The target is an HTH cro/C1-type domain-containing protein from Leptospira.

Target sequence: MSTLFERLSAIDDDLKLSHSRMAVELGVDRSTYYKYKNGTLAIPKSILIILRLKGYNDHWVLSGKGQMKLKDSAQLVEMQKRLKLISKLDSYGVLDSIEKLPETPSSVQKKIIQEFFVFLASKFV

Starting minibinder sequence: SDPTLRYMRRNIELLETALRQPNATPEQRARLRKLLGQVRELARTWPERPTPEQEARAIKVLFDAVIAVVIVAN

Predicted starting complex, target first:
């Protein structure tokens, strides 16, 4: 079974990036990326999302189970579809309004937003 | 059973509740009052067979109201 160190290093090699250049690519310093690899620092969700956007399976990164790449998978297709939806929202000029919303919404705030989108969905089916 | 009209009535309830929040700023309250007036007028004049343009205009006002309500909700 591969180690976390070996799995992240395999991603570096697949991208043809040194450890240092991969750290820059992920927006962290070299020592922080080393700590992810040796397990002394948990990999943040933000870093896992970046790896997934680059086509790598974050479940494999964390567990060693499954495949390294998401290439030609339903997961990659779904992620690309979600990015297209964000671009669509931007084209309607609503991203500024969405940015005004609290980052950590209460259950009441969540329900109010969800109710609107349930209504909105009913208009386009 | 018009789902747009039904949601307008729900939206009015949300706006009224938001206006009772003691922490809303004067600017937030003015925004909420304006939106409440707009949604009430939409509901009062809503046709039996709204055009796609009427639906789109209503949806924009309802979206603006949702954002304003969420900003002051607890």
């Amino acid at each position: 079974m591969s180690t976390l160190f070996e799995r992240l290093s395999a991603i570096d090699d697949d991208l043809k990036l040194s450890h240092s250049r991969m750290a820059v690519e992920l927006g962290v310093d070299r020592s922080t990326y080393y700590k992810y690899k040796n397990g002394t620092l948990a990999i943040p969700k933000s870093i896992l999302i970046i790896l997934r956007l680059k086509g790598y399976n974050d479940h494999w990164v964390l567990s060693g189970k499954g495949q390294m790449k998401l290439k030609d998978s339903a997961q990659l297709v779904e992620m690309q579809k979600r990015l297209k939806l964000i671009s669509k929202l931007d084209s309607y000029g609503v991203l500024d309004s969405i940015e005004k919303l609290p980052e950590t919404p209460s259950s009441v705030q969540k329900k109010i937003i969800q109710e609107f989108f349930v209504f909105l969905a009913s208009k386009f089916v | 059973s018009d789902p747009t009209l039904r949601y307008m009535r729900r939206n009015i309830e949300l706006l009224e509740t938001a206006l009772r929040q003691p922490n809303a700023t004067p600017e937030q309250r003015a925004r909420l009052r304006k939106l409440l007036g707009q949604v009430r007028e939409l509901a009062r004049t809503w046709p039996e067979r709204p055009t796609p343009e009427q639906e789109a205009r209503a949806i924009k006002v309802l979206f603006d109201a949702v954002i304003a309500v969420v900003i002051v909700a607890n």

All structures and binding effects described here are computed, and however plausible they seem, none has been measured.

The first mutant of the binder has phenylalanine in place of Val69 and glutamate in place of Ile71, both in helix 3. The predicted effect is negative, so the starting design remains the parent sequence. Phe69 keeps valine's contact with target Ile112 and adds Val108, but Glu71 gives up a marginal contact with target Lys100. Between them, binder Val70 loses target Leu101 and Ile112, which may outweigh the gain.

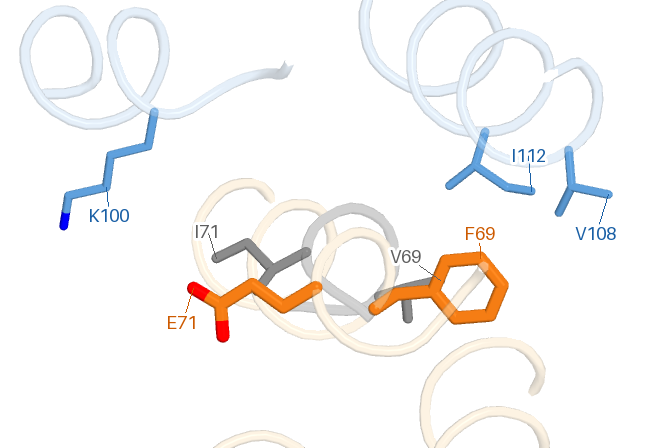
Phenylalanine in place of Val69 and glutamate in place of Ile71 near target Lys100, Val108 and Ile112, with old side chains gray, new ones orange and target residues blue. Here and below, any dashes link polar atoms that lie close in one sampled model; the text follows the consensus of the predictions, so the two can differ.

With valine in place of Phe63 and tyrosine in place of Val70, the predicted effect is strongly negative. In the parent sequence, Phe63 lies against target Val94, Ser97 and Phe116, and Val70 against target Leu101, Gln109, Ile112 and Ile113. The mutant cannot be placed reliably on the target. Shrinking one side chain while enlarging the other probably spoils the fit of helix 3 to this largely nonpolar surface.

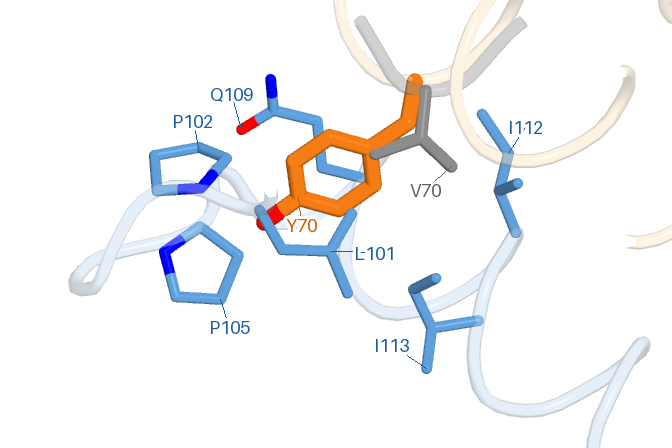
Tyrosine in place of Val70, with target Leu101, Gln109, Ile112 and Ile113.

Lysine in place of Glu55, together with valine in place of Ile67, has a positive predicted effect. Glu55 forms a salt bridge with target Lys123, whereas Lys55 rests against target Phe124 and hydrogen-bonds to its backbone. Binder Thr4 and Trp46 also gain contact with that phenylalanine. Val67 retains target Ser97 and Leu101 and adds Lys100. The new packing around Phe124 may explain the gain, although neither mutation is tested alone. Both enter the parent sequence.

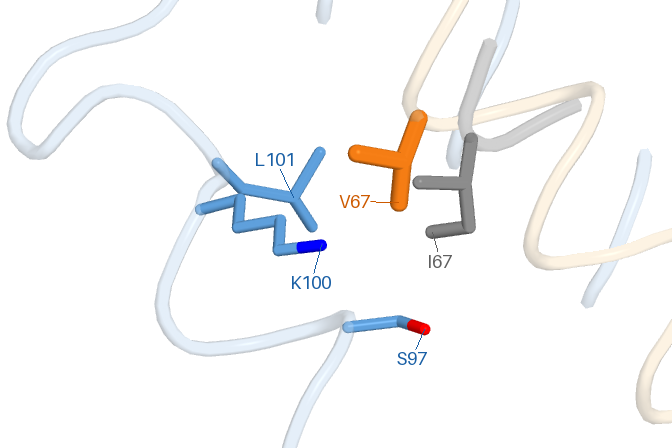
Valine in place of Ile67, with target Ser97, Lys100 and Leu101.

The next mutant carries lysine in place of Tyr7 and isoleucine in place of Trp46, and its predicted effect is strongly negative. From helix 1, Tyr7 normally meets target Glu115, Phe116 and Phe119, while the loop residue Trp46 meets target Phe124. No dependable complex emerges, suggesting that these phenylalanines need at least one of the two aromatic partners.

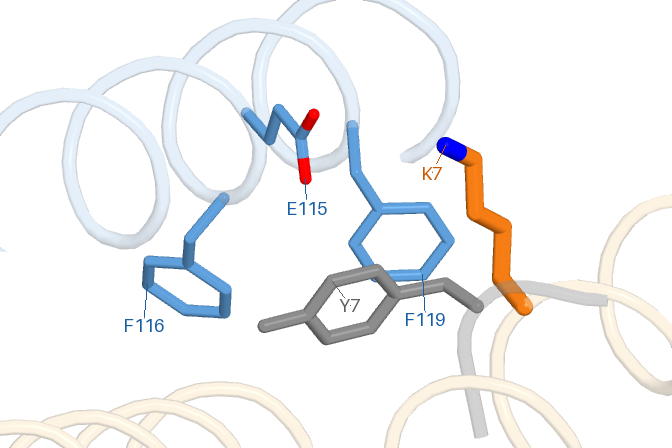
Lysine in place of Tyr7, beside target Glu115, Phe116 and Phe119.

Leucine in place of Val66 and methionine in place of Asn74 give a negative predicted effect. Leu66 touches the same target residues as valine, Ile112, Ile113 and Phe116, and the binder's terminal residue keeps its backbone hydrogen bond to target Ser106. Binder Val70, however, loses target Ile113, perhaps because of the added bulk one helical turn away.

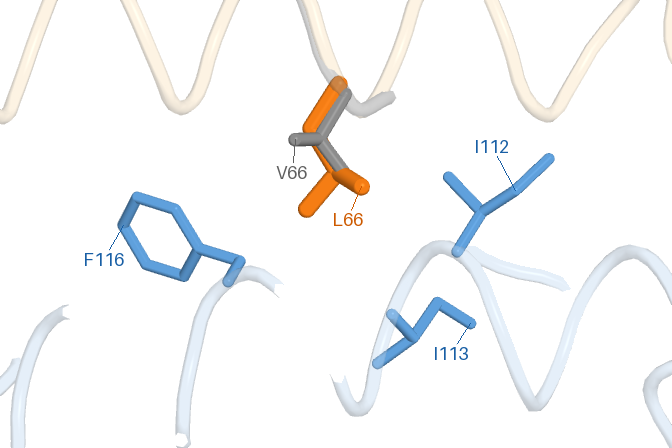
Leucine in place of Val66, with target Ile112, Ile113 and Phe116.

For valine in place of Thr4 and leucine in place of Asp64, the predicted effect is strongly negative. Val4 preserves the packing of helix 1 against target Phe119 and Phe124. Leu64 cannot make aspartate's hydrogen bond to target Ser97 and only grazes it, and binder Val67 loses target Lys100. The missing polar bond is a plausible cause, though a cost at position 4 cannot be excluded.

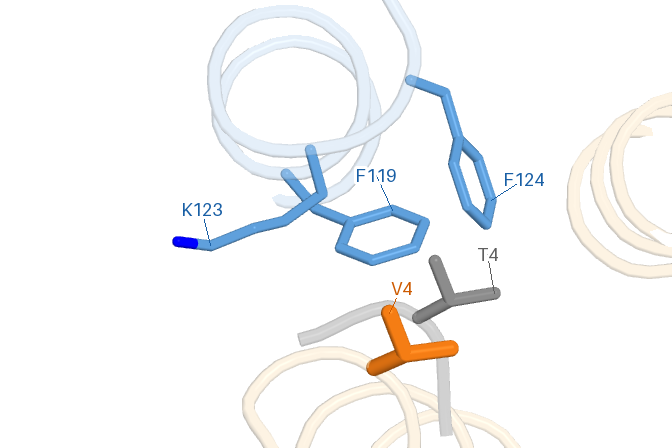
Valine in place of Thr4, near target Phe119, Lys123 and Phe124.

A mutant with methionine in place of Val66 and leucine in place of Asn74 has a negative predicted effect. The longer Met66 keeps valine's contacts and extends to target Leu101. Leu74 only brushes target Ser106 and Val108, without the parent's backbone hydrogen bond to Ser106. The extra reach at position 66 appears to offer too little in return.

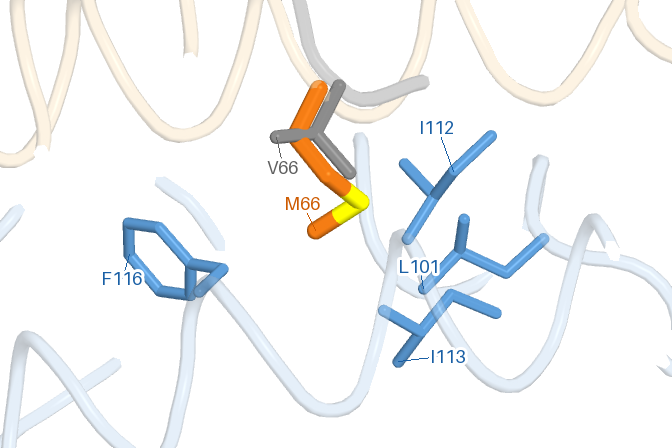
Methionine in place of Val66, with target Leu101, Ile112, Ile113 and Phe116.

Threonine in place of Lys60, valine in place of Leu62 and asparagine in place of Phe63 are combined in helix 3. The predicted effect is strongly negative, and the binding mode becomes uncertain. In the parent sequence, Lys60 scarcely reaches target Gly93, but Leu62 meets target Phe116 and Phe119, and Phe63 sits among target Val94, Ser97, Ile98, Phe116 and Phe117. A small polar amide probably suits that hydrophobic pocket poorly.

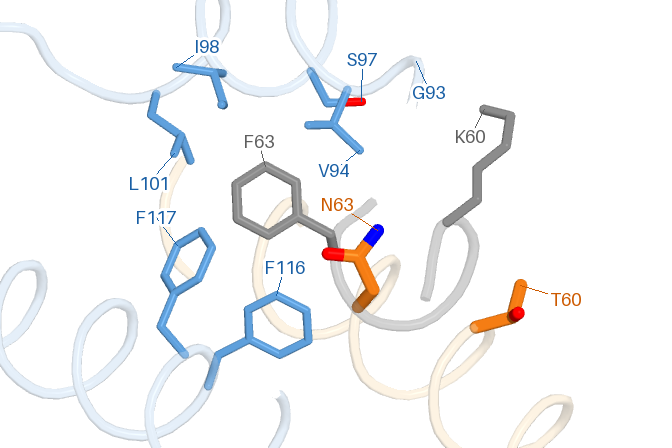
Asparagine in place of Phe63 and threonine in place of Lys60, with target Gly93, Val94, Ser97, Ile98, Phe116 and Phe117.

Aspartate in place of Phe63 with arginine in place of Val70 likewise produces a large negative predicted effect. Both original side chains occupy mostly nonpolar sites, with Val70 lying among target Leu101, Pro102, Gln109, Ile112 and Ile113. The mutant has no convincing bound arrangement, consistent with the cost of removing charged groups from water.

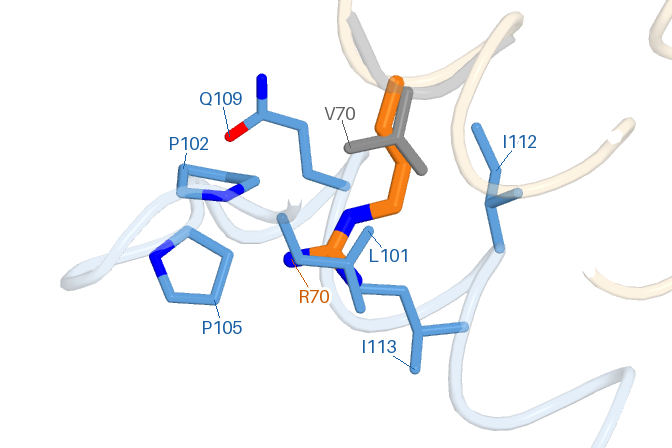
Arginine in place of Val70, overlaid on the parent's pose, with target Leu101, Pro102, Gln109, Ile112 and Ile113.

When the binder has isoleucine in place of Lys55 and leucine in place of Phe63, the predicted effect is negative. Leu63 retains most of the ring's contacts but misses target Phe117. Ile55 makes no lasting contact, and binder Thr4, Trp46 and Ile59 all lose target Phe124. Either the less completely filled pocket or the release of Phe124 could be responsible.

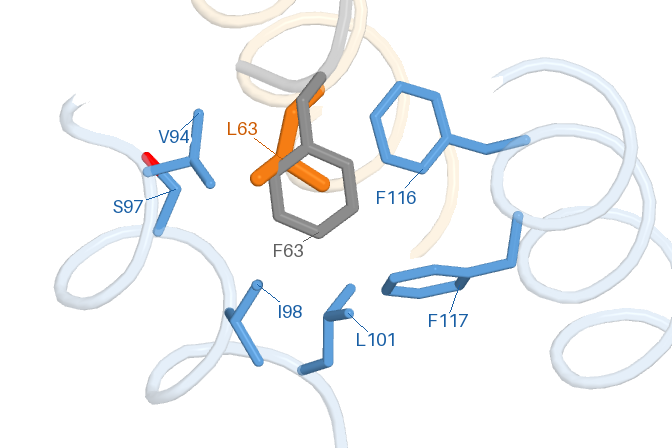
Leucine in place of Phe63, among target Val94, Ser97, Ile98, Phe116 and Phe117.

Aspartate in place of Ser1, phenylalanine in place of Tyr7 and isoleucine in place of Val67 have a strongly negative predicted effect. Position 1 has no stable target contact in either form. Phe7 keeps target Phe116 and Phe119 but loses Glu115, and Ile67 loses target Lys100. Binder Trp46, Lys55 and Ile59 also stop packing against target Phe124, so these modest chemical changes may shift the wider interface.

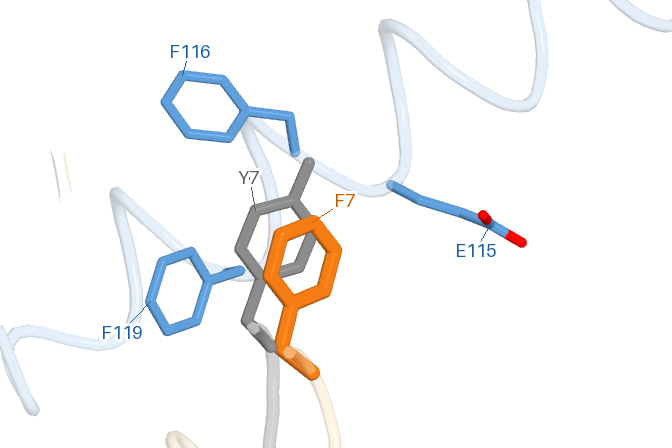
Phenylalanine in place of Tyr7, with target Glu115, Phe116 and Phe119.

Another mutant has tryptophan in place of Ile59, leucine in place of Val67 and tryptophan in place of Asn74. Its predicted effect is negative by a wide margin. Trp59 keeps target Tyr92 and Leu120 but trades Phe124 for Phe119 and Lys123, and binder Thr4 and Trp46 lose Phe124 too. Leu67 misses target Lys100, while Trp74 exchanges the backbone bond to target Ser106 for contact with Val108 and Ile112. The added bulk apparently fails to compensate for these losses.

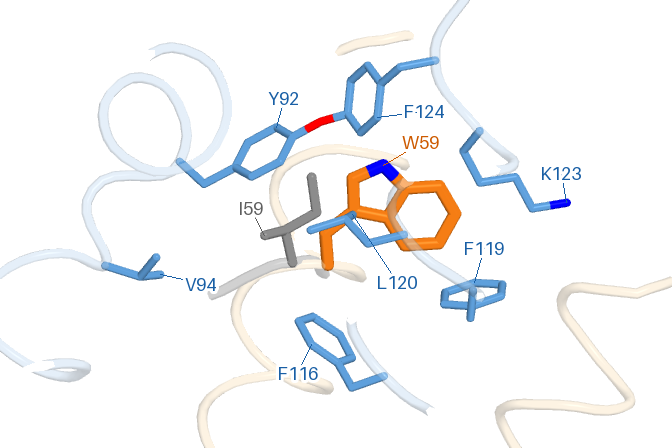
Tryptophan in place of Ile59, with target Tyr92, Phe119, Leu120, Lys123 and Phe124.

With histidine in place of Leu14, tyrosine in place of Lys60 and arginine in place of Ile71, the predicted effect is negative. His14, in helix 1, stays on target Ile112 and adds a hydrogen bond to Glu115. Tyr60 only skims target Gly93, as lysine does, and Arg71 makes no persistent contact. Binder Phe63 gains target Leu101 while Val70 loses it. That loss also accompanies glutamate at 71, hinting that Ile71 helps to seat its neighbor.

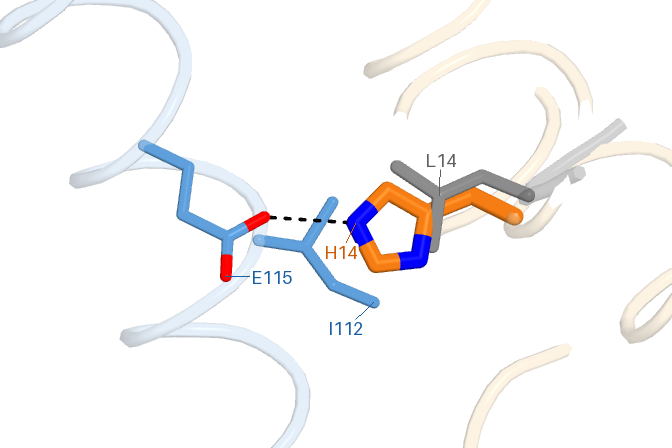
Histidine in place of Leu14, beside target Ile112 and Glu115.

Glutamine in place of Tyr7, serine in place of Leu14 and glutamate in place of Lys55 yield a strongly negative predicted effect. Gln7 still meets target Phe116 and Phe119 but not Glu115, which also loses its salt bridge with binder Arg10. The short Ser14 no longer reaches target Ile112. Glu55 pairs again with target Lys123, and target Phe124 loses binder positions 4, 46 and 55. The cost is probably spread across several sites.

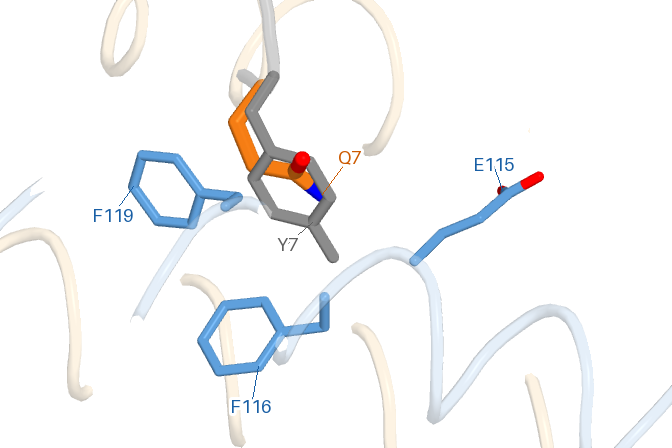
Glutamine in place of Tyr7, near target Glu115, Phe116 and Phe119.

For alanine in place of Glu27, valine in place of Lys60 and tryptophan in place of Val69, the predicted effect is positive. Val60 settles against target Gly93, where the absence of a side chain may favor a compact nonpolar partner. Trp69 spans target Val108, Gln109 and Ile112, whereas valine reaches only Ile112. Position 27, in helix 2, has no stable target contact before or after. The gains seem to outweigh lost contacts of binder Val66, Val70 and Ala73 with target Phe116, Ile112 and Gln109, respectively. All three mutations join the parent sequence.

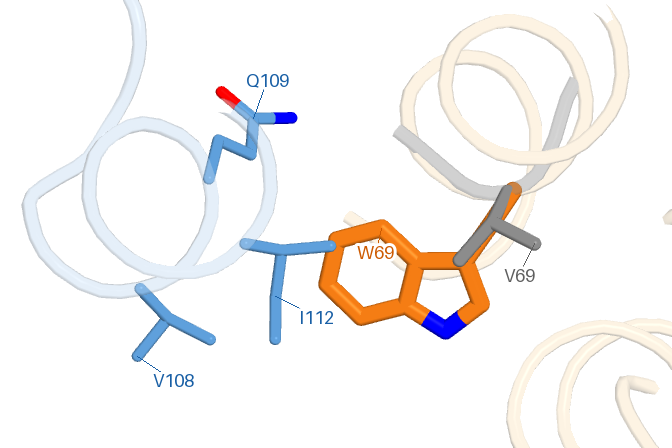
Tryptophan in place of Val69, with target Val108, Gln109 and Ile112.

Leucine in place of Tyr7, lysine in place of Val60 and valine in place of Trp69 have a large negative predicted effect. The two reversions leave only glancing contacts around target Gly93 and Ile112. Leu7 still meets target Phe116 and Phe119, but binder Thr4, Leu14 and Trp46 lose target Phe119, Ile112 and Phe124, respectively. The pattern suggests looser packing along both helix 1 and helix 3.

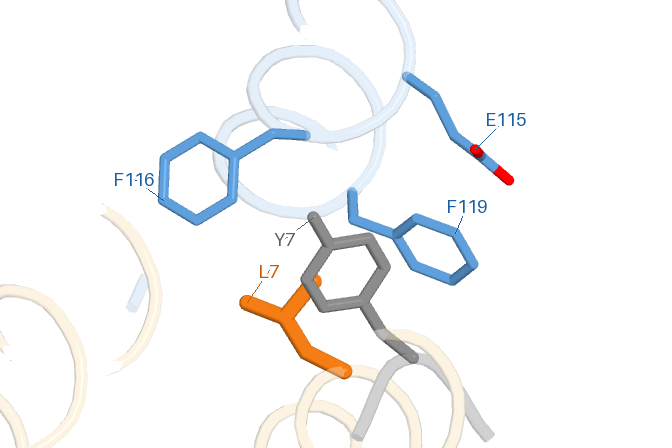
Leucine in place of Tyr7, beside target Glu115, Phe116 and Phe119.

With isoleucine in place of Tyr7, tyrosine in place of Arg10 and isoleucine in place of Val70, the predicted effect is again strongly negative. Ile7 loses target Phe116, and the uncharged Tyr10 cannot form the salt bridge with target Glu115. Ile70 keeps valine's packing partners but lacks its backbone hydrogen bond to target Gln109. The bond from binder Lys55 to target Phe124 also disappears, and any of these losses could contribute.

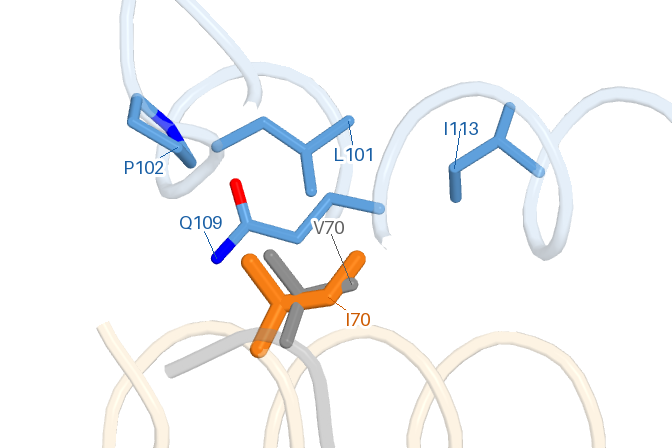
Isoleucine in place of Val70, with target Leu101, Pro102, Gln109 and Ile113.

Isoleucine in place of Thr4, glutamate in place of Lys55 and alanine in place of Val70 give a strongly negative predicted effect. No trustworthy complex is obtained. In the parent sequence, Thr4 and Lys55 both engage target Phe124, and Val70 fills the site around target Leu101 and Ile113. Alanine is probably too small there, so both ends of the interface may weaken together.

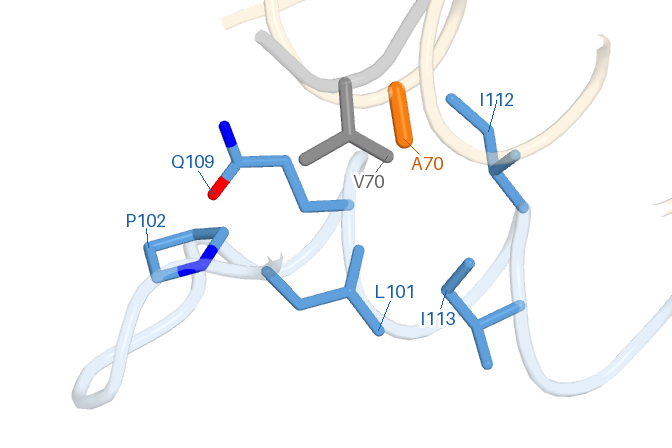
Alanine in place of Val70, with target Leu101, Pro102, Gln109, Ile112 and Ile113.

The best design overall carries Ala27, Lys55, Val60, Val67 and Trp69. It is predicted to bind better than the starting design, and its interface is modelled with confidence.

Final sequence: SDPTLRYMRRNIELLETALRQPNATPAQRARLRKLLGQVRELARTWPERPTPEQKARAIVVLFDAVVAWVIVAN

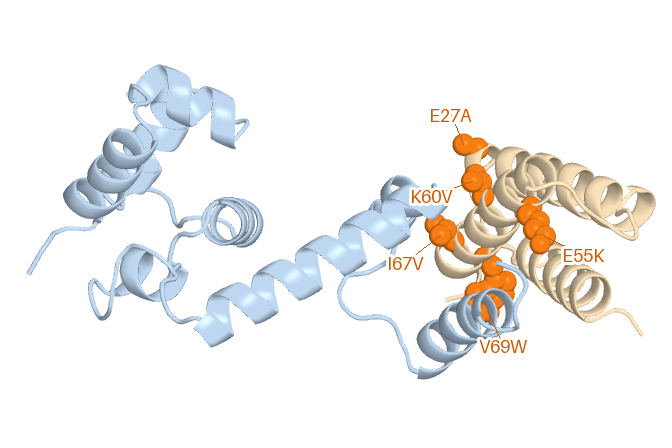
The whole final complex, with the target pale blue, the binder pale orange and side chains that differ from the start as orange spheres.

The predictions favor a closely fitted, mostly nonpolar face on binder helix 3, although the role of each residue is inferred from combined mutations. Phe63 fills the pocket around target Val94, Ile98, Phe116 and Phe117, and Val70 fits beside target Leu101 and Ile113. Compact valines suit binder positions 60, 66 and 67, while tryptophan at 69 covers target Val108, Gln109 and Ile112. In helix 1, the favored residues are tyrosine at 7 against target Phe116 and Phe119, and leucine at 14 against target Ile112. Binder Thr4, Trp46, Lys55 and Ile59 gather around target Phe124, and binder Arg10 and Asp64 supply polar links to target Glu115 and Ser97.

The predictions disfavor small or polar residues at binder position 63, a change of size or charge at 70, extra bulk at 59 or 66, charge at 71, nonpolar residues at 64 or 74, and every tested replacement of Tyr7. Above all, they favor added contacts that preserve the packing around target Phe124 and keep binder Phe63 and Val70 in their pockets.